Fitting an antibody Fv to a winged helix DNA-binding protein

A surface that mixes aromatic rings with acidic and basic side chains poses a chemical problem: a binder must cover the nonpolar parts without leaving charges stranded away from water. Here that surface was a largely helical site on a winged helix DNA-binding protein from Cytophagales. All structures and outcomes below were computed, and none was measured.

Target: MITDKETELRGKISERMGKLSIFTINHVGHLMGKKANRELIRSGFKLQIEQLPILFTVYFSGTDLPSQQEIANLIQKDKSGIQRSIRTLERDGYLRIVADEIDRRKNLIQLTPAGKMVVEKIIEEAEKIDKQVTDQLSAEELHTFMTTLRKISSLLGE

Starting Fv: VH: EVQLVESGAEVKKPGSSVKVSCKASGYAFRLYDIHWVRQAPGQGLEWMGGIVIRRDLAYYAQKFQGRVTITADESTSTAYMELSSLRSEDTAVYYCARFPIWIFINRGVWGQGTTVTVSS VL: QSALTQPASVSGSLGQSVTISCTGTSSDVVELDSVSWYQQHPGKAPNLMIYENKRASGVSNRFSGSKSGNTASLTISGLQAEDEADYYCSSEAEPYQYVFGGGTKLTVL

Predicted starting complex, target first:
């Protein structure tokens, strides 16, 4: 039950948070994550949303298969956490570890057909949402928006 | 494995056009931009334009506006740059390039370059 | 003239560090954003070293990019003979308008 004072406090918090662009960005990111998670559940994939960046990194690498270290570097996460996630994803059938033909000590990460399907399904849903949003924007508005997001990302990643 | 392979060298007369192809392999072609950059003998790099492939949205350096056309064919994973009304100063090596996606700083990929010579 | 100014040449000794600058030339450009750096050996295509101030995949950690205000810098530490090349900065100066600097020839002594 929400009292009149609690309602007023929530209003003040929402107003202040809405004025900060970073909280707005986080909120949009949260909504997108919920949509991705709903698609994972609907499709019967046994994945946590937090594991998708690994699958995406391998997908976007194409035939230049990445090592575990390269994935950790690209995602900017510690190597031990990435190793655990890769083992879980391999156990669950979404990726496999293959030896590099040139340097057999170097293990490369490859998506299975199921792993590729997960990524492509999430991209498909993202493209539908993207179209709904961007149909209301001119090409220049969209470019400025994307450039601003990249600037924010650069400032925060240093 | 991930690569861009450009069409072969061309010798052209002033006033004609040239169309350079850039065939991509080993990655999801539609999800990356392709840019075109040229380099005249002894000179620096000059950006000509690019294309957002998934949106079929080409954009051009102001210097080349009206003379350059950039296109892509997703079914063949091939980008094209056509430069018209050629002059001797258009003699250069023409590169296509795939820039990284801003979320993933993977390696940049460049074609081997296409030499275009404009002479009478 | 390019909207990005680089020195025509720089030199450094083996094992030392060198810094190459890249400065925006327009007074209307308050800060440089999204600066990238390319290395080019003679007769070869350019090779991406720094993309939007972050080192590209597979590039040695001897290469680092930084920026402050209207100036971006490429620092190469532990200079090696193969670092001798031309170096270009690039930026998206206006929406959908990319530019390259004029290039800097690095000589390793």
């Amino acid at each position: 039950m929400i009292t009149d004072k609690e309602t007023e406090l929530r209003g003040k918090i929402s107003e202040r948070m809405g004025k900060l662009s970073i909280f707005t960005i986080n909120h949009v990111g949260h909504l997108m994550g919920k949509k991705a998670n709903r698609e994972l559940i609907r499709s019967g994939f046994k994945l946590q949303i937090e594991q998708l960046p690994i699958l995406f990194t391998v997908y976007f690498s194409g035939t230049d298969l990445p090592s575990q270290q390269e994935i950790a570097n690209l995602i900017q996460k510690d190597k031990s956490g990435i190793q655990r996630s890769i083992r879980t994803l391999e156990r669950d059938g979404y990726l496999r570890i293959v030896a590099d033909e040139i340097d057999r000590r170097k293990n490369l990460i490859q998506l299975t057909p199921a792993g590729k399907m997960v990524v492509e399904k999430i991209i498909e849903e993202a493209e539908k949402i993207d179209k709904q949003v961007t149909d209301q924007l001119s090409a220049e508005e969209l470019h400025t928006f994307m450039t601003t997001l990249r600037k924010i990302s650069s400032l925060l990643g240093e | 494995e991930v690569q861009l392979v450009e069409s072969g060298a061309e010798v052209k007369k002033p006033g004609s056009s040239v169309k350079v192809s850039c065939k991509a392999s080993g990655y999801a072609f539609r999800l990356y931009d392709i840019h075109w950059v040229r380099q005249a003998p002894g000179q620096g790099l000059e950006w000509m334009g690019g294309i957002v492939i998934r949106r079929d949205l080409a954009y051009y350096a102001q210097k080349f506006q009206g003379r350059v056309t950039i296109t892509a064919d997703e079914s063949t994973s091939t980008a094209y740059m056509e430069l018209s009304s050629l002059r001797s100063e258009d003699t250069a090596v023409y590169y296509c390039a795939r820039f990284p996606i801003w979320i993933f700083i993977n390696r940049g990929v460049w074609g081997q370059g296409t030499t275009v010579t404009v002479s009478s | 003239q390019s909207a990005l100014t680089q020195p025509a040449s720089v030199s450094g000794s083996l094992g030392q560090s060198v810094t190459i600058s890249c400065t925006g030339t327009s007074s209307d450009v308050v800060e440089l954003d999204s600066v990238s750096w390319y290395q080019q050996h003679p007769g070869k295509a350019p090779n991406l070293m720094i993309y939007e101030n972050k080192r590209a995949s597979g590039v040695s950690n001897r290469f680092s990019g930084s920026k402050s205000g209207n100036t971006a810098s490429l620092t190469i530490s532990g200079l090696q003979a193969e670092d001798e090349a031309d170096y270009y900065c690039s930026s998206e100066a206006e929406p959908y308008q990319y530019v390259f600097g004029g290039g800097t020839k690095l000589t390793v002594l």

Binder residues are marked HC (heavy chain) or LC (light chain), and unmarked residues belong to the target. Numbering is sequential along each chain. Each trial changed the best design so far, called the working design, and was compared with it.

Trial 1, LC Y96L, replaced a CDR-L3 tyrosine that rested against A139 and H143. The predicted result was a regression from the working design. The leucine could not be placed reliably, which hinted that the flat ring suited this patch better than a branched side chain.

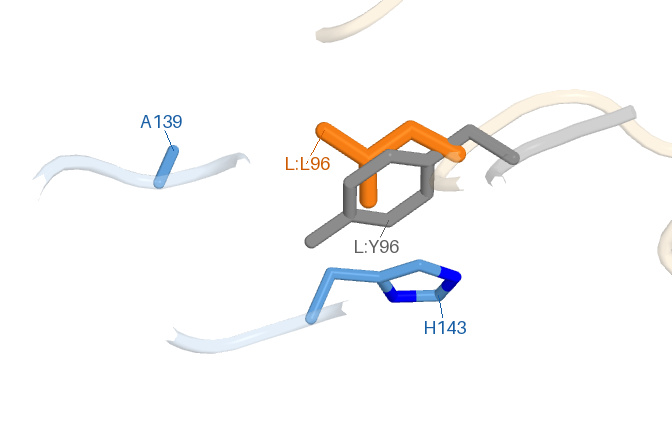
LC Y96L is shown with the old side chain in gray, the new one in orange, and target A139 and H143 in blue. Throughout, dashed lines are the polar contacts of just the one model drawn; the text follows the consensus of the predictions, so the two can differ.

Trial 2, LC S34L, replaced a CDR-L1 serine that had no stable contact with the target. The variant looked like a far better binder in the prediction and became the working design. The leucine lay against R150 and K151, while LC E31 gained a salt bridge to K151 and LC K54 a hydrogen bond to S153. Arginine and lysine carry their charges on long hydrocarbon stems, which leucine probably covered as serine could not.

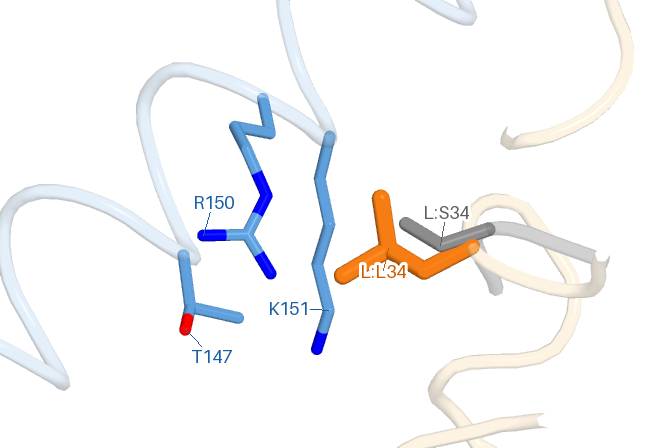
LC S34L is shown with target T147, R150 and K151.

Trial 3, LC D33F, altered the neighboring aspartate, which only grazed S154. The variant was predicted to suffer a large loss of affinity. The phenylalanine met K151, but the salt bridge from LC E52 to R150 disappeared, as did heavy-chain contacts with I123 and the F60 backbone. The bulky ring may have disturbed the wider fit.

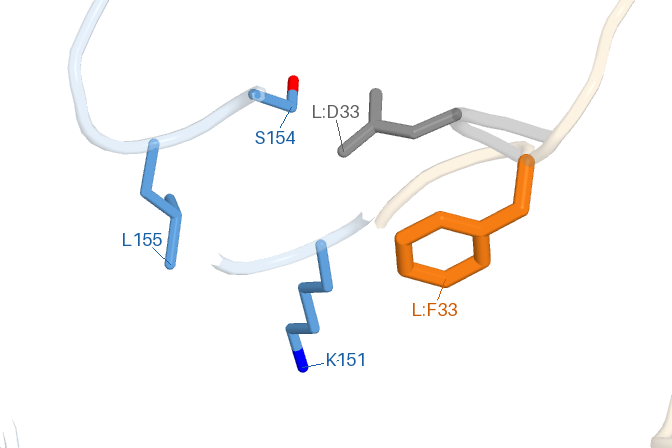
LC D33F is shown with target K151, S154 and L155.

Trial 4, LC V30T, changed a CDR-L1 valine with no lasting target contact. It was classed as affinity-neutral in the prediction. Threonine likewise found no partner. Elsewhere, a new hydrogen bond from LC N53 to S154 may have offset the loss of the LC E31 salt bridge.

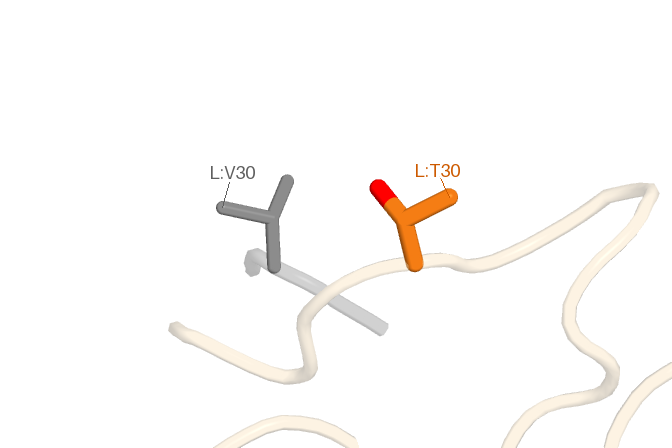
LC V30T is shown with the old binder laid onto the new pose and no target residue near enough to draw.

Trial 5, LC P95V, replaced a CDR-L3 proline lying against H143. Introduced into the working design, it produced no net change in predicted binding. Valine touched the same histidine, so either small nonpolar residue apparently sufficed.

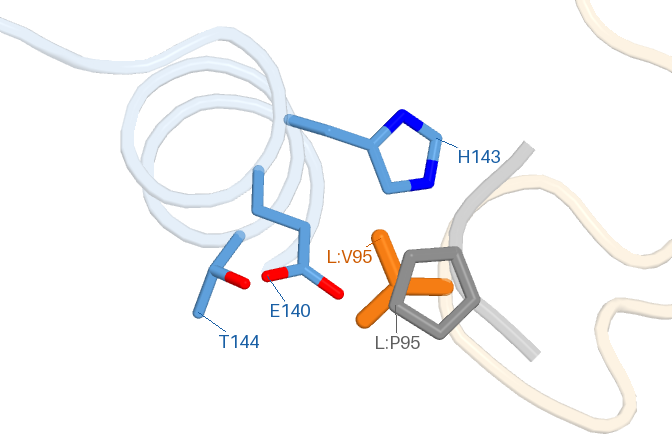
LC P95V is shown with target E140, H143 and T144.

Trial 6, HC I105Y, changed a CDR-H3 isoleucine that had no consistent target contact. Predicted binding was level with the working design. Tyrosine reached S61, but HC N106 lost its hydrogen bond to the F60 backbone and HC R107 its salt bridge to D64, plausibly an even trade.

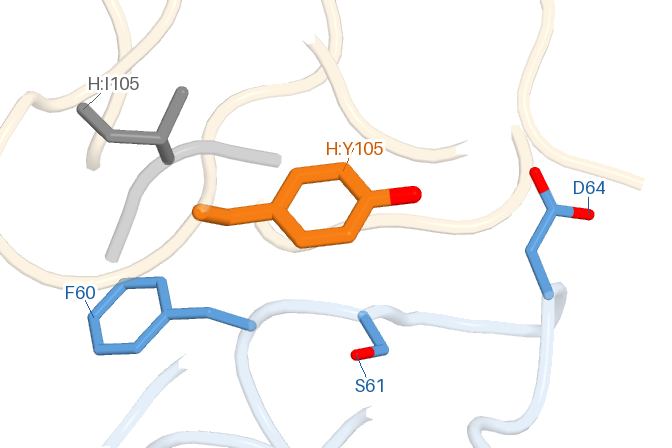
HC I105Y is shown with target F60, S61 and D64.

Trial 7, HC R55E, reversed the charge of a CDR-H2 residue hydrogen-bonded to T134. The modelled variant looked like neither a better nor a worse binder. Glutamate only brushed K131, suggesting that the original bond contributed little.

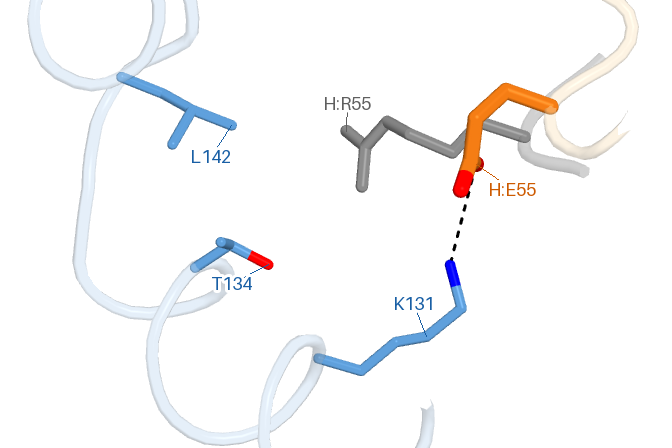
HC R55E is shown with target K131, T134 and L142.

Trial 8, HC L31S, replaced a CDR-H1 leucine that sat against F60 and I123. The variant was predicted to lose affinity. Serine still touched F60 but no longer reached I123, and the HC N106 hydrogen bond was lost. A small polar side chain probably covered this hydrophobic patch poorly.

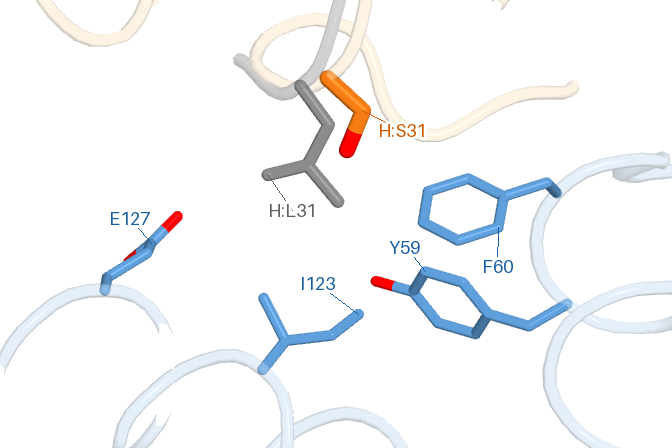
HC L31S is shown with target Y59, F60, I123 and E127.

Trial 9, HC Y27A, removed a CDR-H1 ring that just skimmed G62. The change was computed to be affinity-neutral. The pose shifted, bringing alanine against Y59 and HC W102 into contact with F56 and T57. These gains may have balanced the contacts that HC V2 lost with T63 and D64.

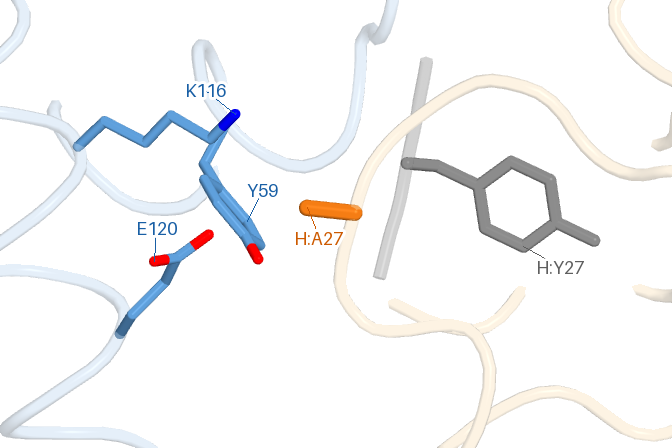
HC Y27A is shown with target Y59, K116 and E120, the old binder laid onto the new pose.

Trial 10, HC G26S, changed a CDR-H1 glycine that shared a backbone hydrogen bond with T63. In the working design, it produced a loss in predicted binding. Serine made no stable contact, and HC V2 let go of T63 and D64. New packing by nearby residues on Y59 and E127 apparently failed to compensate.

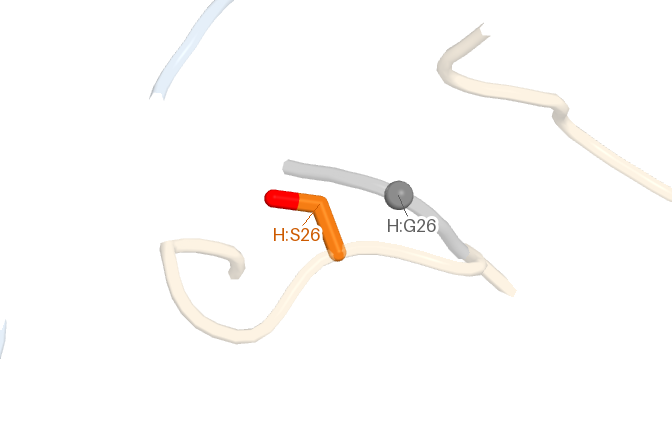
HC G26S is shown with the old binder laid onto the new pose and no target residue near enough to draw.

Trial 11, HC G26L, replaced the same glycine, the backbone partner of T63. The prediction showed essentially no change from the working design. Leucine gave up the same T63 and D64 contacts as serine, although here HC Y27 reached K116 as well as Y59. The contacts did not clearly explain why the two variants fared differently.

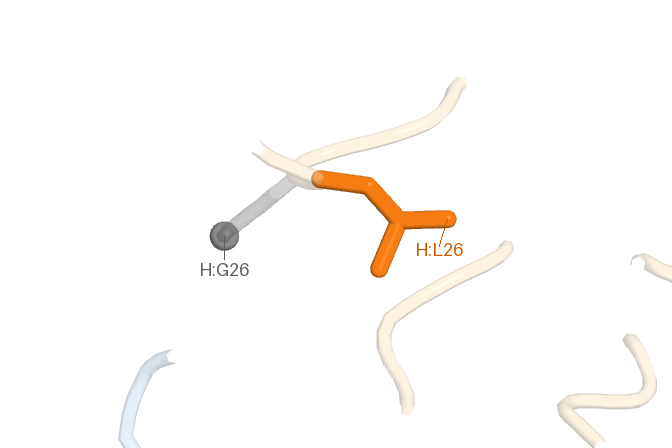
HC G26L is shown with the old binder laid onto the new pose and no target residue within drawing range.

Trial 12, LC K54Y, replaced the CDR-L2 lysine hydrogen-bonded to S153. The modelled variant looked like a worse binder. Tyrosine scarcely reached S153, LC Y96 left H143, and R150 exchanged its salt bridge with LC E52 for one with LC D33. The rigid ring may have imposed a less favorable polar network than the flexible lysine allowed.

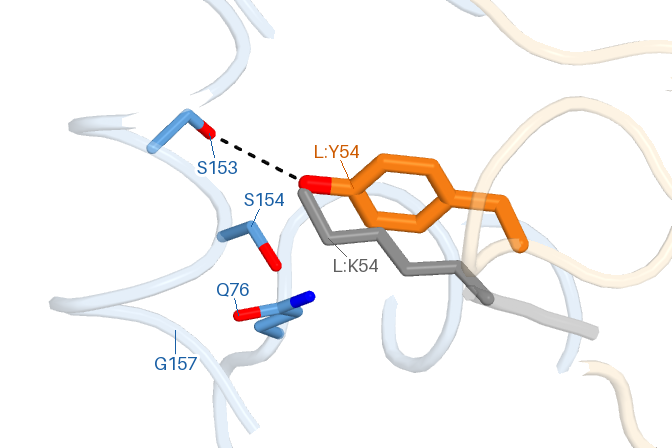
LC K54Y is shown with target Q76, S153, S154 and G157.

Trial 13, HC W102Y, changed a CDR-H3 tryptophan that lay across L149, R150 and S153. The variant was expected to keep the affinity of the working design. Tyrosine retained R150 and S153, suggesting that the smaller ring covered the part that mattered.

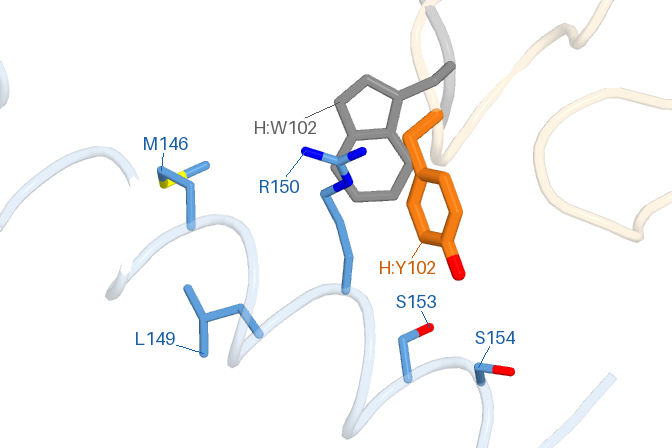
HC W102Y is shown with target M146, L149, R150, S153 and S154.

Trial 14, HC L31F, returned to the leucine on F60 and I123. The change was predicted to be strongly affinity-enhancing and joined LC S34L in the working design. Phenylalanine kept both partners and extended to E127, while HC I105 settled against T57 and P66. Some polar contacts were lost, including those from HC R107 to D64 (a salt bridge) and from LC K54 to S153. The order of serine, leucine and phenylalanine suggested that this patch rewarded increasing nonpolar surface, perhaps helped by ring-to-ring contact with F60.

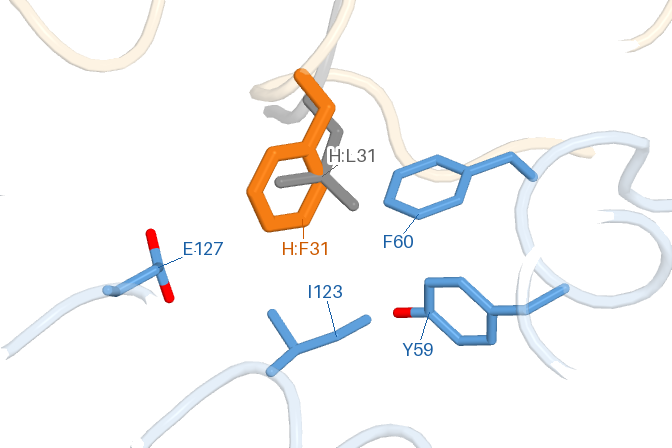
HC L31F is shown with target Y59, F60, I123 and E127.

Trial 15, HC F104W, enlarged a CDR-H3 ring nestled against F56, T57 and F60. Introduced into the working design, it weakened predicted binding. Tryptophan kept both aromatic partners but lost T57, HC I105 left T57 and P66, and HC R54 lost its salt bridge to D130. The larger ring probably fitted this space less well.

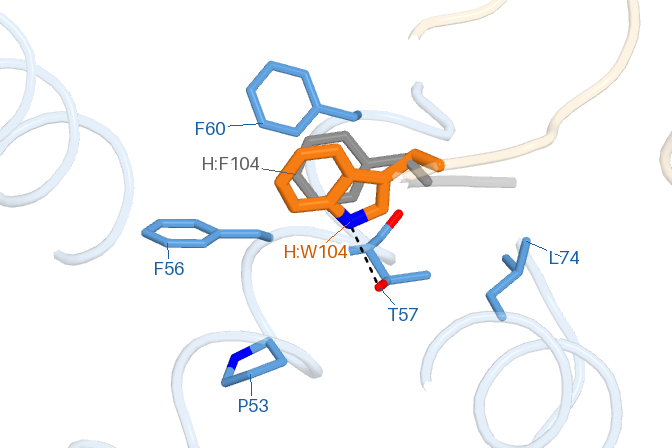
HC F104W is shown with target P53, F56, T57, F60 and L74.

Trial 16, LC E92Y, replaced a CDR-L3 glutamate that both touched and hydrogen-bonded to H143. The predicted result was a large regression. Tyrosine stayed against H143 without the hydrogen bond, and HC I105 and HC R107 lost packing contacts. The histidine seemed to need a well-placed polar partner, which the carboxylate had supplied.

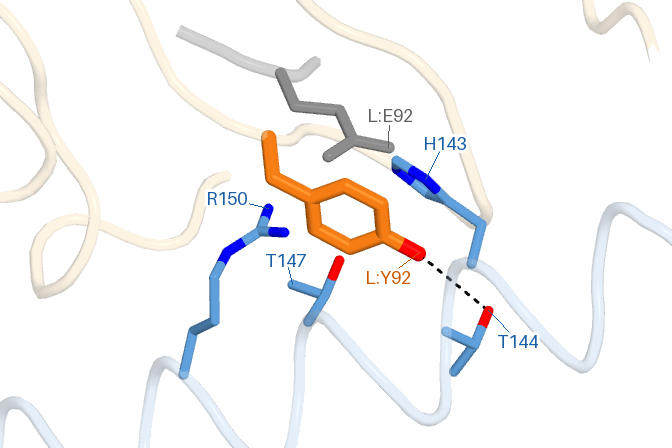
LC E92Y is shown with target H143, T144, T147 and R150.

Trial 17, LC L34G, removed the side chain lying on R150 and K151. The variant looked like a far worse binder in the prediction. Glycine made no stable contact, the pose shifted, and HC I105 came away from T57 and P66. Like serine, glycine was presumably too small to cover the stems of the basic residues.

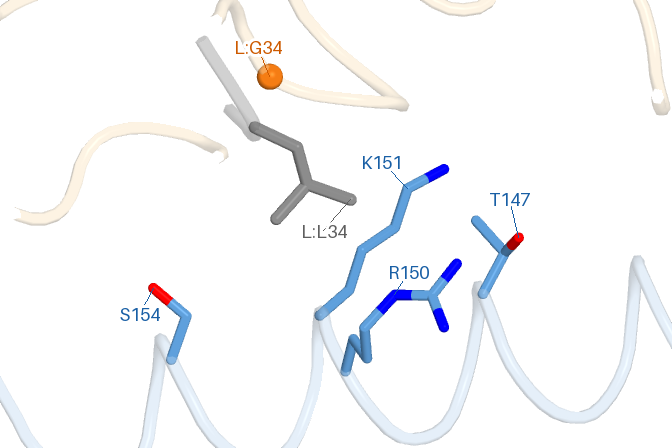
LC L34G is shown with target T147, R150, K151 and S154.

The best design overall was LC S34L + HC L31F, predicted to bind far better than the start.

Final Fv: VH: EVQLVESGAEVKKPGSSVKVSCKASGYAFRFYDIHWVRQAPGQGLEWMGGIVIRRDLAYYAQKFQGRVTITADESTSTAYMELSSLRSEDTAVYYCARFPIWIFINRGVWGQGTTVTVSS VL: QSALTQPASVSGSLGQSVTISCTGTSSDVVELDLVSWYQQHPGKAPNLMIYENKRASGVSNRFSGSKSGNTASLTISGLQAEDEADYYCSSEAEPYQYVFGGGTKLTVL

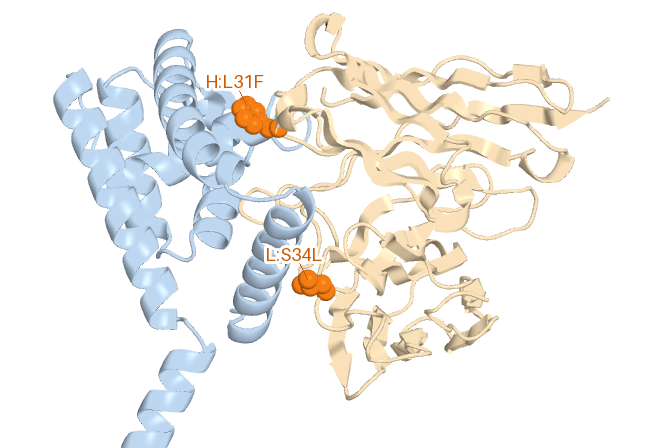
The final complex is shown with the target in pale blue, the binder in pale orange, and LC S34L + HC L31F as orange spheres.

The predictions favored a binder with nonpolar anchors on both chains: phenylalanine at HC 31 over F60 and I123, phenylalanine at HC 104 against F56, T57 and F60, and leucine at LC 34 along R150 and K151. At H143 they favored the hydrogen-bonding glutamate at LC 92 and the tyrosine at LC 96, while either tryptophan or tyrosine served at HC 102. Complementary charges completed the modelled interface, with HC R30, HC R54 and HC R107 facing E127, D130 and E70, and LC E31 and LC E52 facing K151 and R150.

The choices to avoid were small side chains at HC 31 or LC 34, tryptophan at HC 104, leucine at LC 96, serine at HC 26, and aromatic replacements for the charged residues at LC 33, LC 54 and LC 92. Added bulk improved predicted binding only at HC 31 and LC 34, where there appeared to be both nonpolar surface to cover and room to reach it.